Reading a minibinder interface on a DUF302 protein

A lysine stands out on the surface of our target, a DUF302 domain-containing protein from Betaproteobacteria, offering a binder both a positive charge and a long hydrocarbon stem. Beside it lies a nonpolar patch with more lysines around its rim, and facing this site is a minibinder of 78 residues. The structures and outcomes here are all computed, not measured, so each verdict on binding is a prediction that rests on a modelled interface.

The target sequence is: MKYMWIVLSMLAISLPVSADDTMKTQASKHGFQDTQSRLEAMLKEKGLTVFAKIDHSEGAQKVGLKMQPATVTIFGNPKGGTPFMVASPESAIDFPLKALVWEDATGTVFMSYNTMTSIIARHNIKGLDELAKKMDGLQAAIAKAATE

The starting binder is: PFKLAAKYFAKYLRKVAKNGSPLDVATLIAYFELVLGDDGFDEDFEDLSDEELNEKYSKLSEEDKKFFEKLFEKYENQ

In silico complex, binder last:
């Protein structure tokens, strides 16, 4: 009895499971403004609406602080997001989707986005894996067009 | 296993769009836009003829055809 309880307790103490691959990031061969403009053009070409842009460096400047350029673009189409929000109403917190164009300390420009496969895992959404994969293919194509 | 000849794609598409569960209808529309939309999310399949829809389906990858077959199988006996 005591030995089996101790063994179960030792098995319950585990290291963190693998790094989470929830976000994709890729370097741009273009400057910050060109990457952002290419992103917005591709979103429009794909019939995706830009609902908002959040320019974080401008926000910092307005309160007397400095940071590297970083702009969040909030984008989507109800046709894309609706099946996930029907399957899980709480998943609405992650829609519309977001793309981040940002610059590191060396001046290298990147684009980042959250994967649909991570969003469905976060909300325990079942039965939409193939659709999530297709939406991630679309996000990867947009990122490629913006950064290459 | 359910196999769909391309000449019946539009018929099943319209049947599921009209009679499907809210989830199946929303899933159908999203997948259609991603694989059959010419300008991304701007195309509405209700504006296309059956002949246009069936031709578009005939050109899909086997993976995409299997997605539609799996979805439509739920409605094959309606």

That lysine is the target's K79. The binder's second helix meets it with I29 and E33, while L23, A26, A30, Y31 and L34 of the same helix cover a stretch from the target's P83 and V86 to its L131, K134 and L138. A binder loop sets F41 among the target's L48, N77, K79, G80 and L138, and D64 in the binder's fourth helix forms a salt bridge with the target's K134. Each mutant is made from the best design so far and compared with it, and every edit is to the binder.

What happens if we make A6->S in the first helix and D42->N in the loop? The pair is predicted to strengthen binding. Position 6 has no lasting contact with the target either way. D42 only grazes the target's G47, whereas N42 hydrogen bonds to the backbone of E45 and G47. The binder's L34 also reaches the target's M135, and its F41 reaches G47. An amide can donate a hydrogen bond to a backbone carbonyl, which a carboxylate cannot, so N42 is a plausible cause, though the two edits are not separated. Both are carried forward.

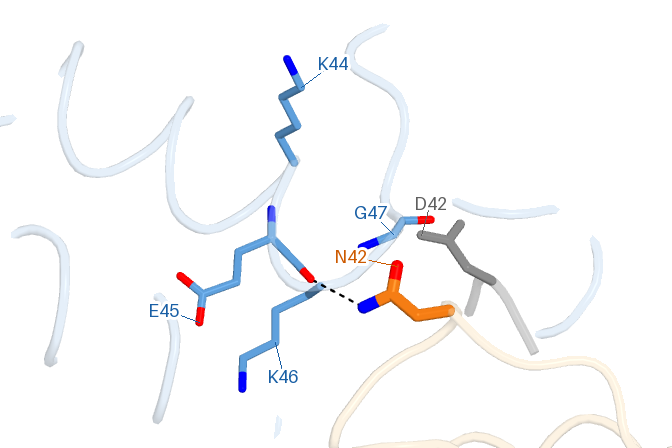
D42->N near the target's K44, E45, K46 and G47, with the old side chain gray, the new one orange and target residues blue. Throughout, dashed lines are the polar contacts of just the one model drawn; the text counts only contacts that most of the models share.

How does the second helix take two glutamines, I29->Q and A30->Q? This mutant ranks far lower. Q29 gives up the isoleucine's contact with the target's K79. Q30 keeps the alanine's partners, P83 and L131, and adds M135 and a hydrogen bond to the backbone of G81. Other polar contacts appear, but the binder's F41 loses the target's G47, K79 and G80. The long polar side chains may be disturbing the seat of that ring, although we cannot divide the blame between them.

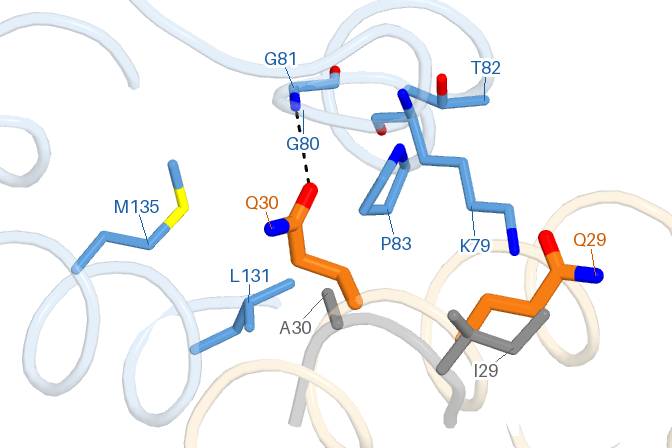
I29->Q and A30->Q with the target's K79, G80, G81, T82, P83, L131 and M135.

What about removing a charge from the fourth helix with D64->N? The modelled interaction gets weaker. The salt bridge to the target's K134 becomes a hydrogen bond, and the binder's T27, L34 and V35 lose contacts with L128, M135 and K134 respectively. Asparagine has nearly the shape of aspartate, so the charge is probably what counts, perhaps by holding the lysine where the second helix can lean on it.

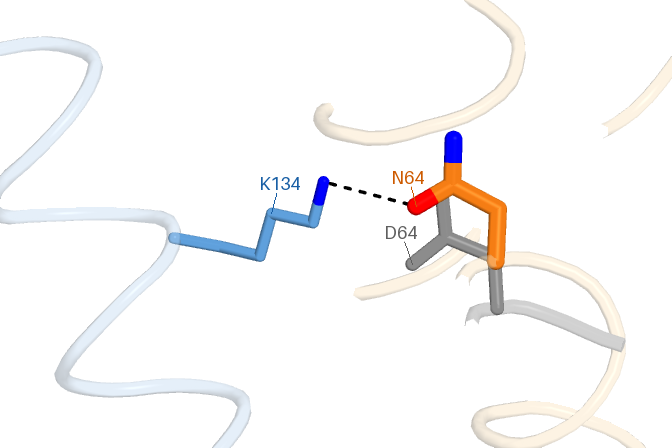
D64->N beside the target's K134.

Suppose we put two beta-branched residues in the second helix, L23->I and A30->T? The result is far inferior by the score. I23 keeps the leucine's contacts with the target's P83 and V86 and also touches A87. T30 retains P83 and L131, adds K79 and G80, and hydrogen bonds to the K79 backbone, while the binder's F41 loses G47. More contacts evidently need not mean a better fit. Crowding at position 30 is one reading, but branching next to the backbone also suits a helix poorly, and either edit could contribute.

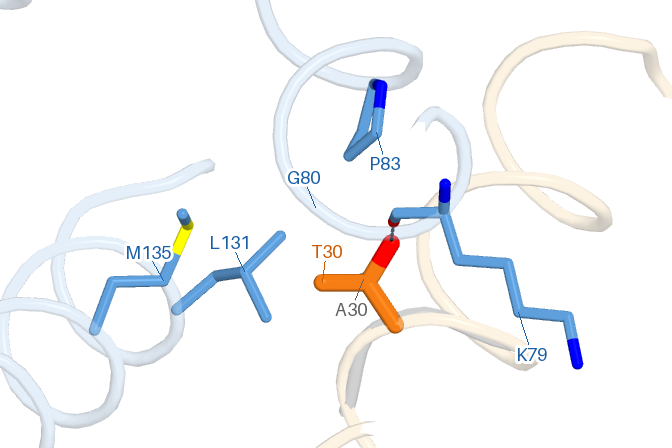
A30->T with the target's K79, G80, P83, L131 and M135.

Where does V35->A, in the second helix, leave us when combined with D39->E in the loop? The two together are predicted to be neutral. A35 lacks the valine's contact with the target's K134. D39 has a salt bridge and a backbone hydrogen bond with the target's K46, while E39 only brushes K46, G137 and L138. A few other contacts fade, but the binder's D38 picks up a backbone hydrogen bond to K46, which may compensate. The best design so far stays as it is.

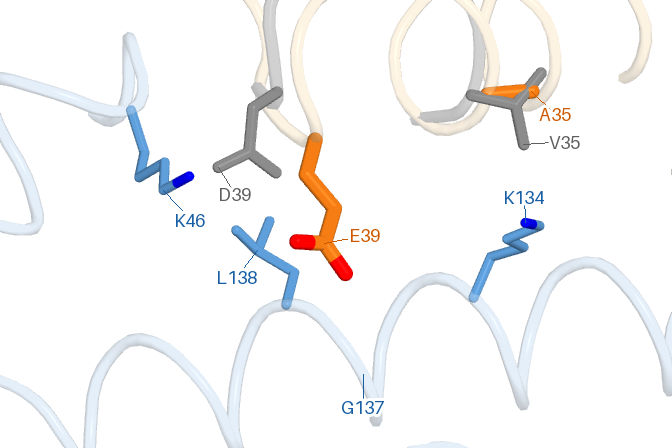
V35->A and D39->E with the target's K46, K134, G137 and L138.

And V35->A by itself? It ranks about level with the best design so far. The valine rests against the target's K134 and the alanine scarcely reaches it, so this contact seems to contribute little. The edit is not kept.

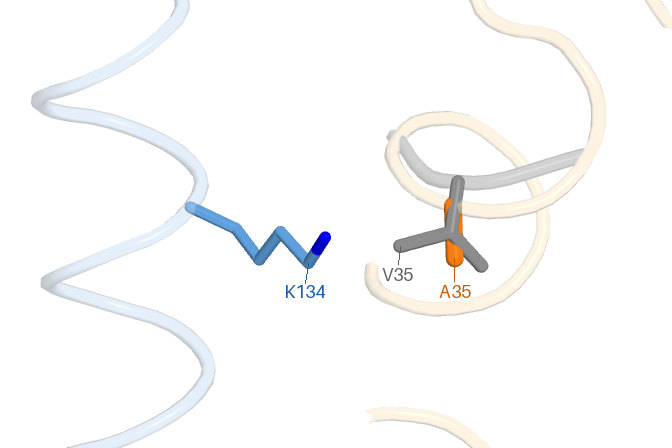
V35->A beside the target's K134.

What does D39->E do alone? The modelled interaction is essentially unchanged. The longer glutamate keeps the backbone hydrogen bond to the target's K46 but drops the salt bridge. An ion pair on a loop competes with water and may be worth little on balance. We keep the aspartate.

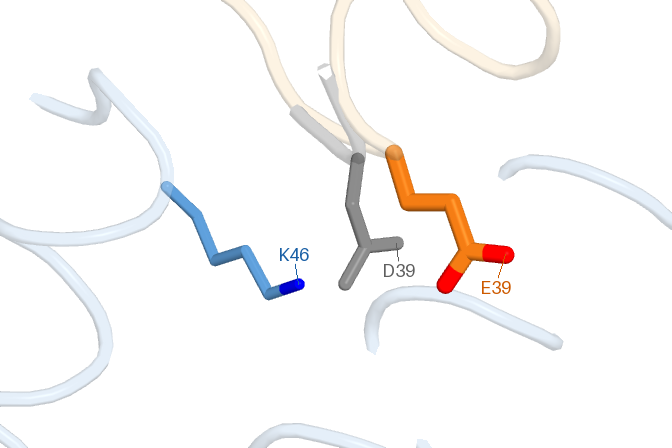
D39->E beside the target's K46.

What follows from trimming one carbon out of the second helix with I29->V? This edit is predicted to be beneficial. Valine lies against the target's K79 just as isoleucine does, and the only new feature is that the binder's E63 comes near the target's E130, a meeting of like charges that would hardly help. The contacts do not explain the gain, though a smaller nonpolar group may fit the lysine's stem more comfortably. V29 joins S6 and N42 in the best design so far.

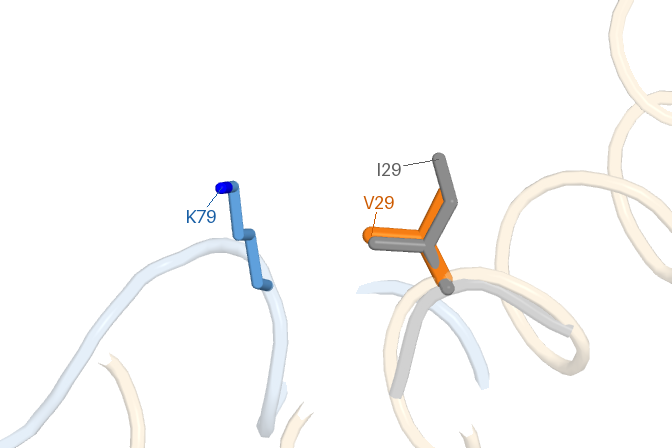
I29->V beside the target's K79.

How about F45->L in the binder's loop? The mutant ranks lower. Neither side chain keeps up a contact with the target, so the interface offers no direct explanation. The aromatic ring may help support the loop that carries F41.

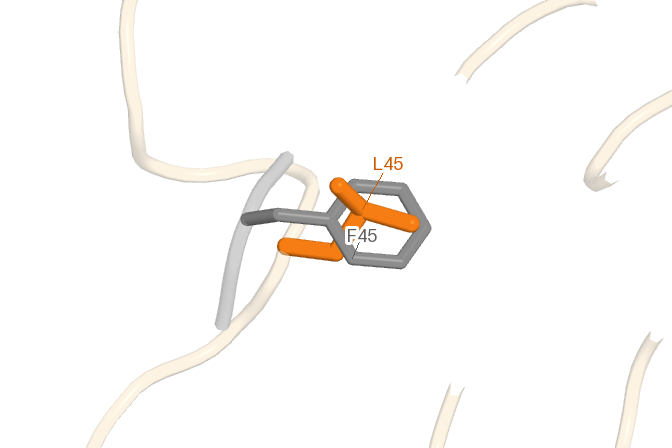
F45->L, with no target residue close enough to be drawn.

What do we get from P1->Q at the start of the chain and K70->R in the fourth helix? Together they are predicted to weaken binding. Position 1 stays clear of the target, while R70 forms a salt bridge with the target's E130 that the lysine does not make. The contacts leave the loss unexplained and neither edit is isolated, but a new salt bridge is clearly no guarantee of a better rank.

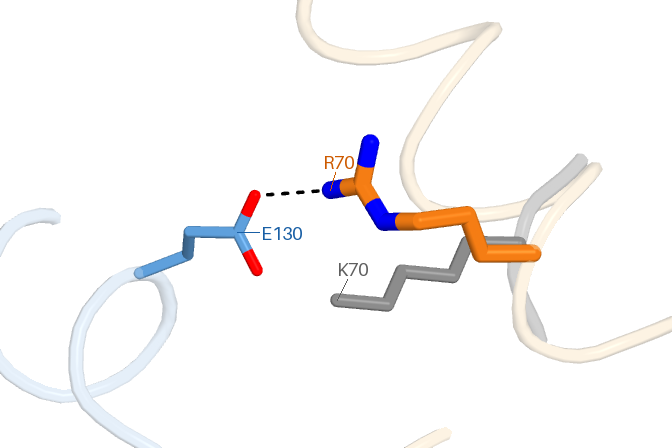
K70->R beside the target's E130.

What if the second helix carries L23->K? That design is inferior by the score. The leucine covers the target's P83, V86 and A87, whereas the lysine turns to L128 and hydrogen bonds to the backbone of K126. A charged tip is poorly suited to a nonpolar patch, and the new contacts apparently do not repay leaving it.

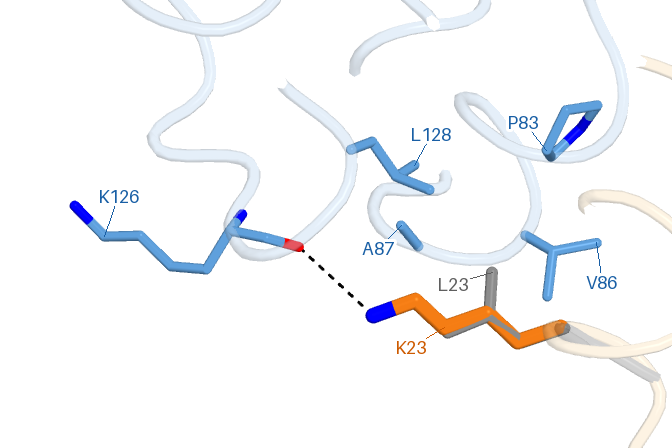
L23->K with the target's P83, V86, A87, K126 and L128.

How does a larger nonpolar side chain fare in that helix, with A30->M? The modelled interaction gets much weaker. Alanine touches only the target's P83 and L131, and methionine adds K79, G80, F84 and M135. Here the edit stands alone and brings no polar group to bury, so size is the likely problem. The helix seems to lie so close to the target that extra atoms compromise the fit.

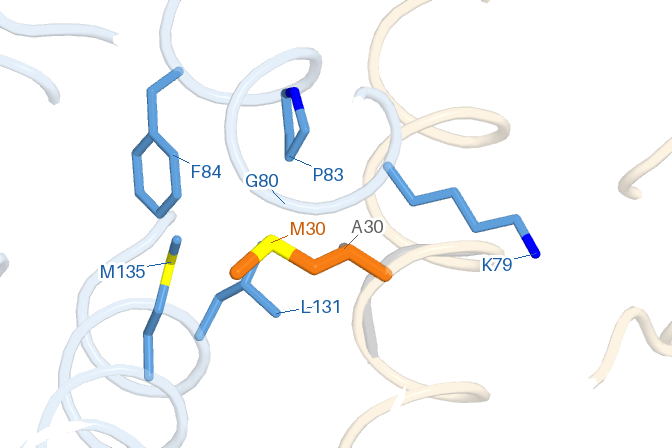
A30->M with the target's K79, G80, P83, F84, L131 and M135.

What comes of pairing A17->M in the first helix with D39->E? The combination is predicted to be deleterious. Position 17 makes no stable target contact before or after. In this model E39 keeps the salt bridge to the target's K46 and avoids the aspartate's closeness to E45, which hardly explains a loss. Since D39->E is neutral in the earlier background, suspicion falls on M17, perhaps acting through the binder's own fold.

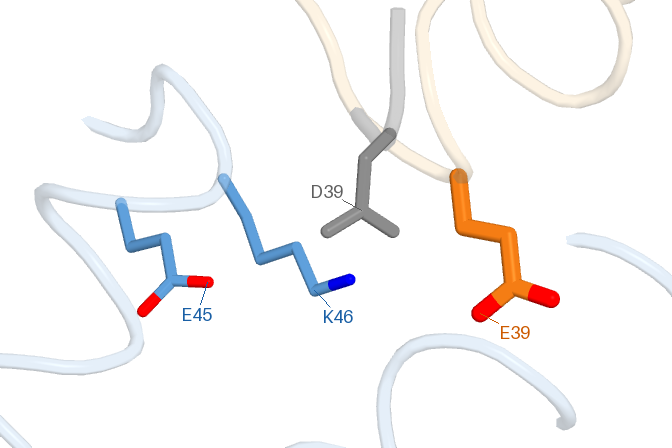
D39->E with the target's E45 and K46.

How much difference does one hydroxyl make, in the loop edit F41->Y? A great deal: the mutant ranks far lower. Tyrosine preserves the backbone-to-backbone hydrogen bond with the target's K46 and the contacts with L48, N77, K79 and G80, but loses G47 and L138. The hydroxyl gains no hydrogen bond to the target, which suggests a snug pocket with neither room nor a partner for it.

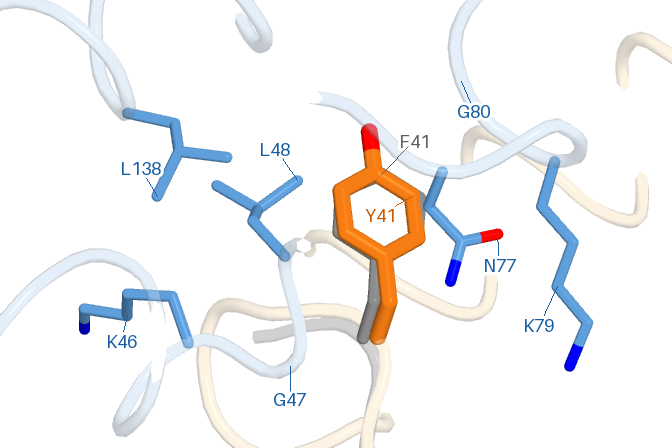
F41->Y with the target's K46, G47, L48, N77, K79, G80 and L138.

And if we make L13->V and A17->M, both in the first helix? Binding is predicted to weaken. Neither position has a lasting hold on the target, yet the binder's L34 loses M135 and L138, and its F41 loses G47. Altered packing inside the binder may be shifting its binding face. M17 now appears in two lower-ranked mutants, but in neither is it alone.

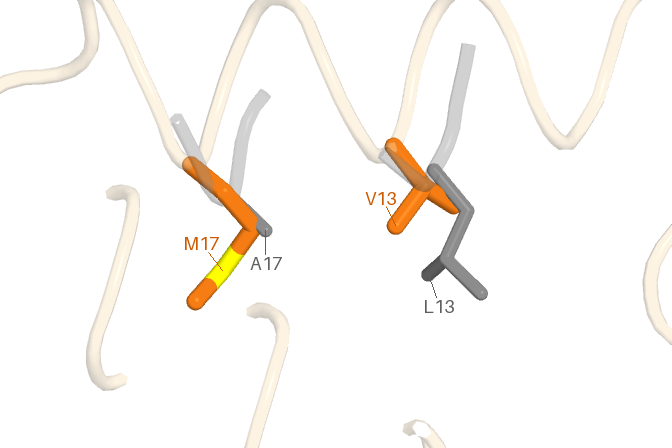
L13->V and A17->M, with no target residue close enough to be drawn.

What is the effect of a small polar residue in the second helix, V29->N? It is inferior by the score. Valine lies along the target's K79, and asparagine does not maintain that contact. Isoleucine and valine both touch the lysine while glutamine and asparagine both let go, so this position appears to need a nonpolar surface for the lysine's stem.

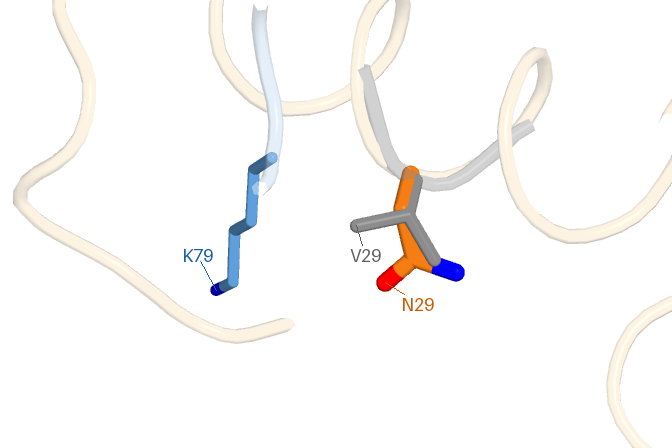
V29->N beside the target's K79.

What happens when the loop exchanges an acid for a hydrocarbon, with D44->L? The edit is predicted to be strongly deleterious. The aspartate only skims the target's K79, the leucine has no steady partner, and the binder's F41 loses G47. Such small contact changes do not account for so large a drop. D44 may attract the lysine from a distance or help set the shape of the loop.

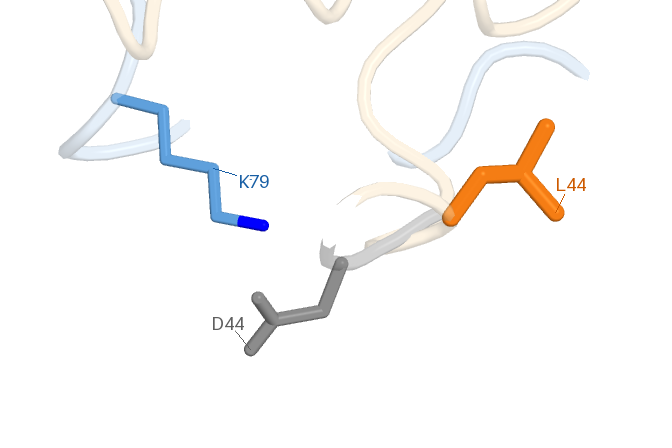
D44->L near the target's K79.

What about adding a side chain to the loop through G40->Q? The modelled interaction gets far weaker. Glycine makes only glancing contact with the target's K46, while glutamine lies against it, so lost contact is not the explanation. Glycine allows backbone angles that other residues resist, and the loop may need them to present the neighbouring F41.

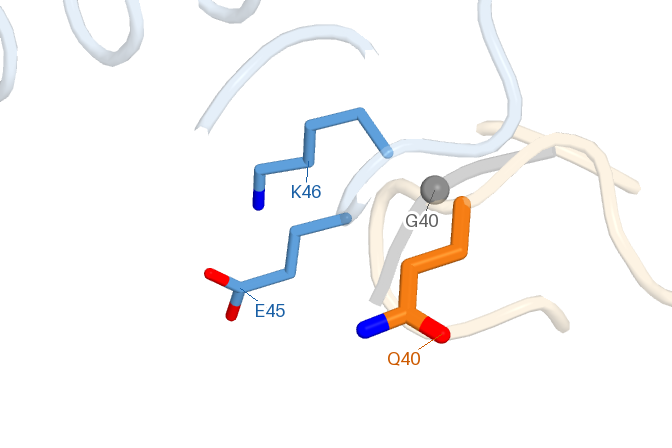
G40->Q with the target's E45 and K46.

How does the second helix respond to A30->N? This mutant ranks far lower. Alanine nestles against the target's P83 and L131, but with asparagine the complex cannot be modelled with confidence, so there are no new contacts to trust. Glutamine, threonine, methionine and asparagine at this position all occur in much poorer designs. They differ in polarity but all exceed alanine in size, which points to a lack of space.

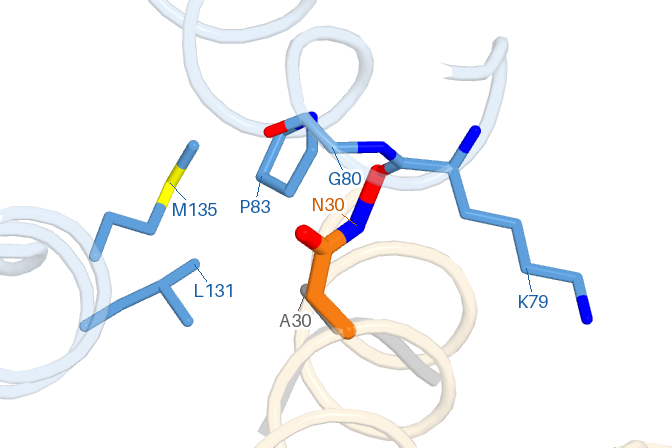
A30->N with the target's K79, G80, P83, L131 and M135.

The best design overall carries A6->S, I29->V and D42->N. It ranks far higher than the start, and its interface is predicted with confidence.

Its sequence is: PFKLASKYFAKYLRKVAKNGSPLDVATLVAYFELVLGDDGFNEDFEDLSDEELNEKYSKLSEEDKKFFEKLFEKYENQ

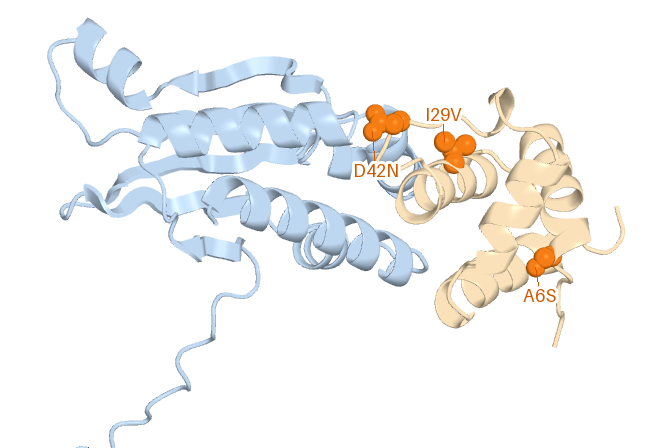
The whole final complex, with the target pale blue, the binder pale orange and the side chains that differ from the start shown as orange spheres.

What, then, does this target want from a binder? The predictions favor a closely fitting, largely nonpolar helix face. On the binder, that means alanine at 30 against the target's P83 and L131, a nonpolar residue such as leucine at 23 over P83, V86 and A87, and valine at 29 along K79. The binder's A26, T27, Y31, E33 and L34 complete that face, though no edit tests them. In the binder's loop, the predictions favor phenylalanine at 41, supported by G40, D44 and F45, and probably asparagine at 42 to bond with the target's backbone. An acid at binder position 64 suits the target's K134, while positions 35 and 39 tolerate the modest edits tried.

The predictions argue against anything larger than alanine at binder position 30, a polar residue at 29, a lysine at 23, a hydroxyl on the ring at 41 and a side chain at 40. They also counsel care with residues that never touch the target, and with added contacts or salt bridges, which on this surface often accompany a poorer modelled fit.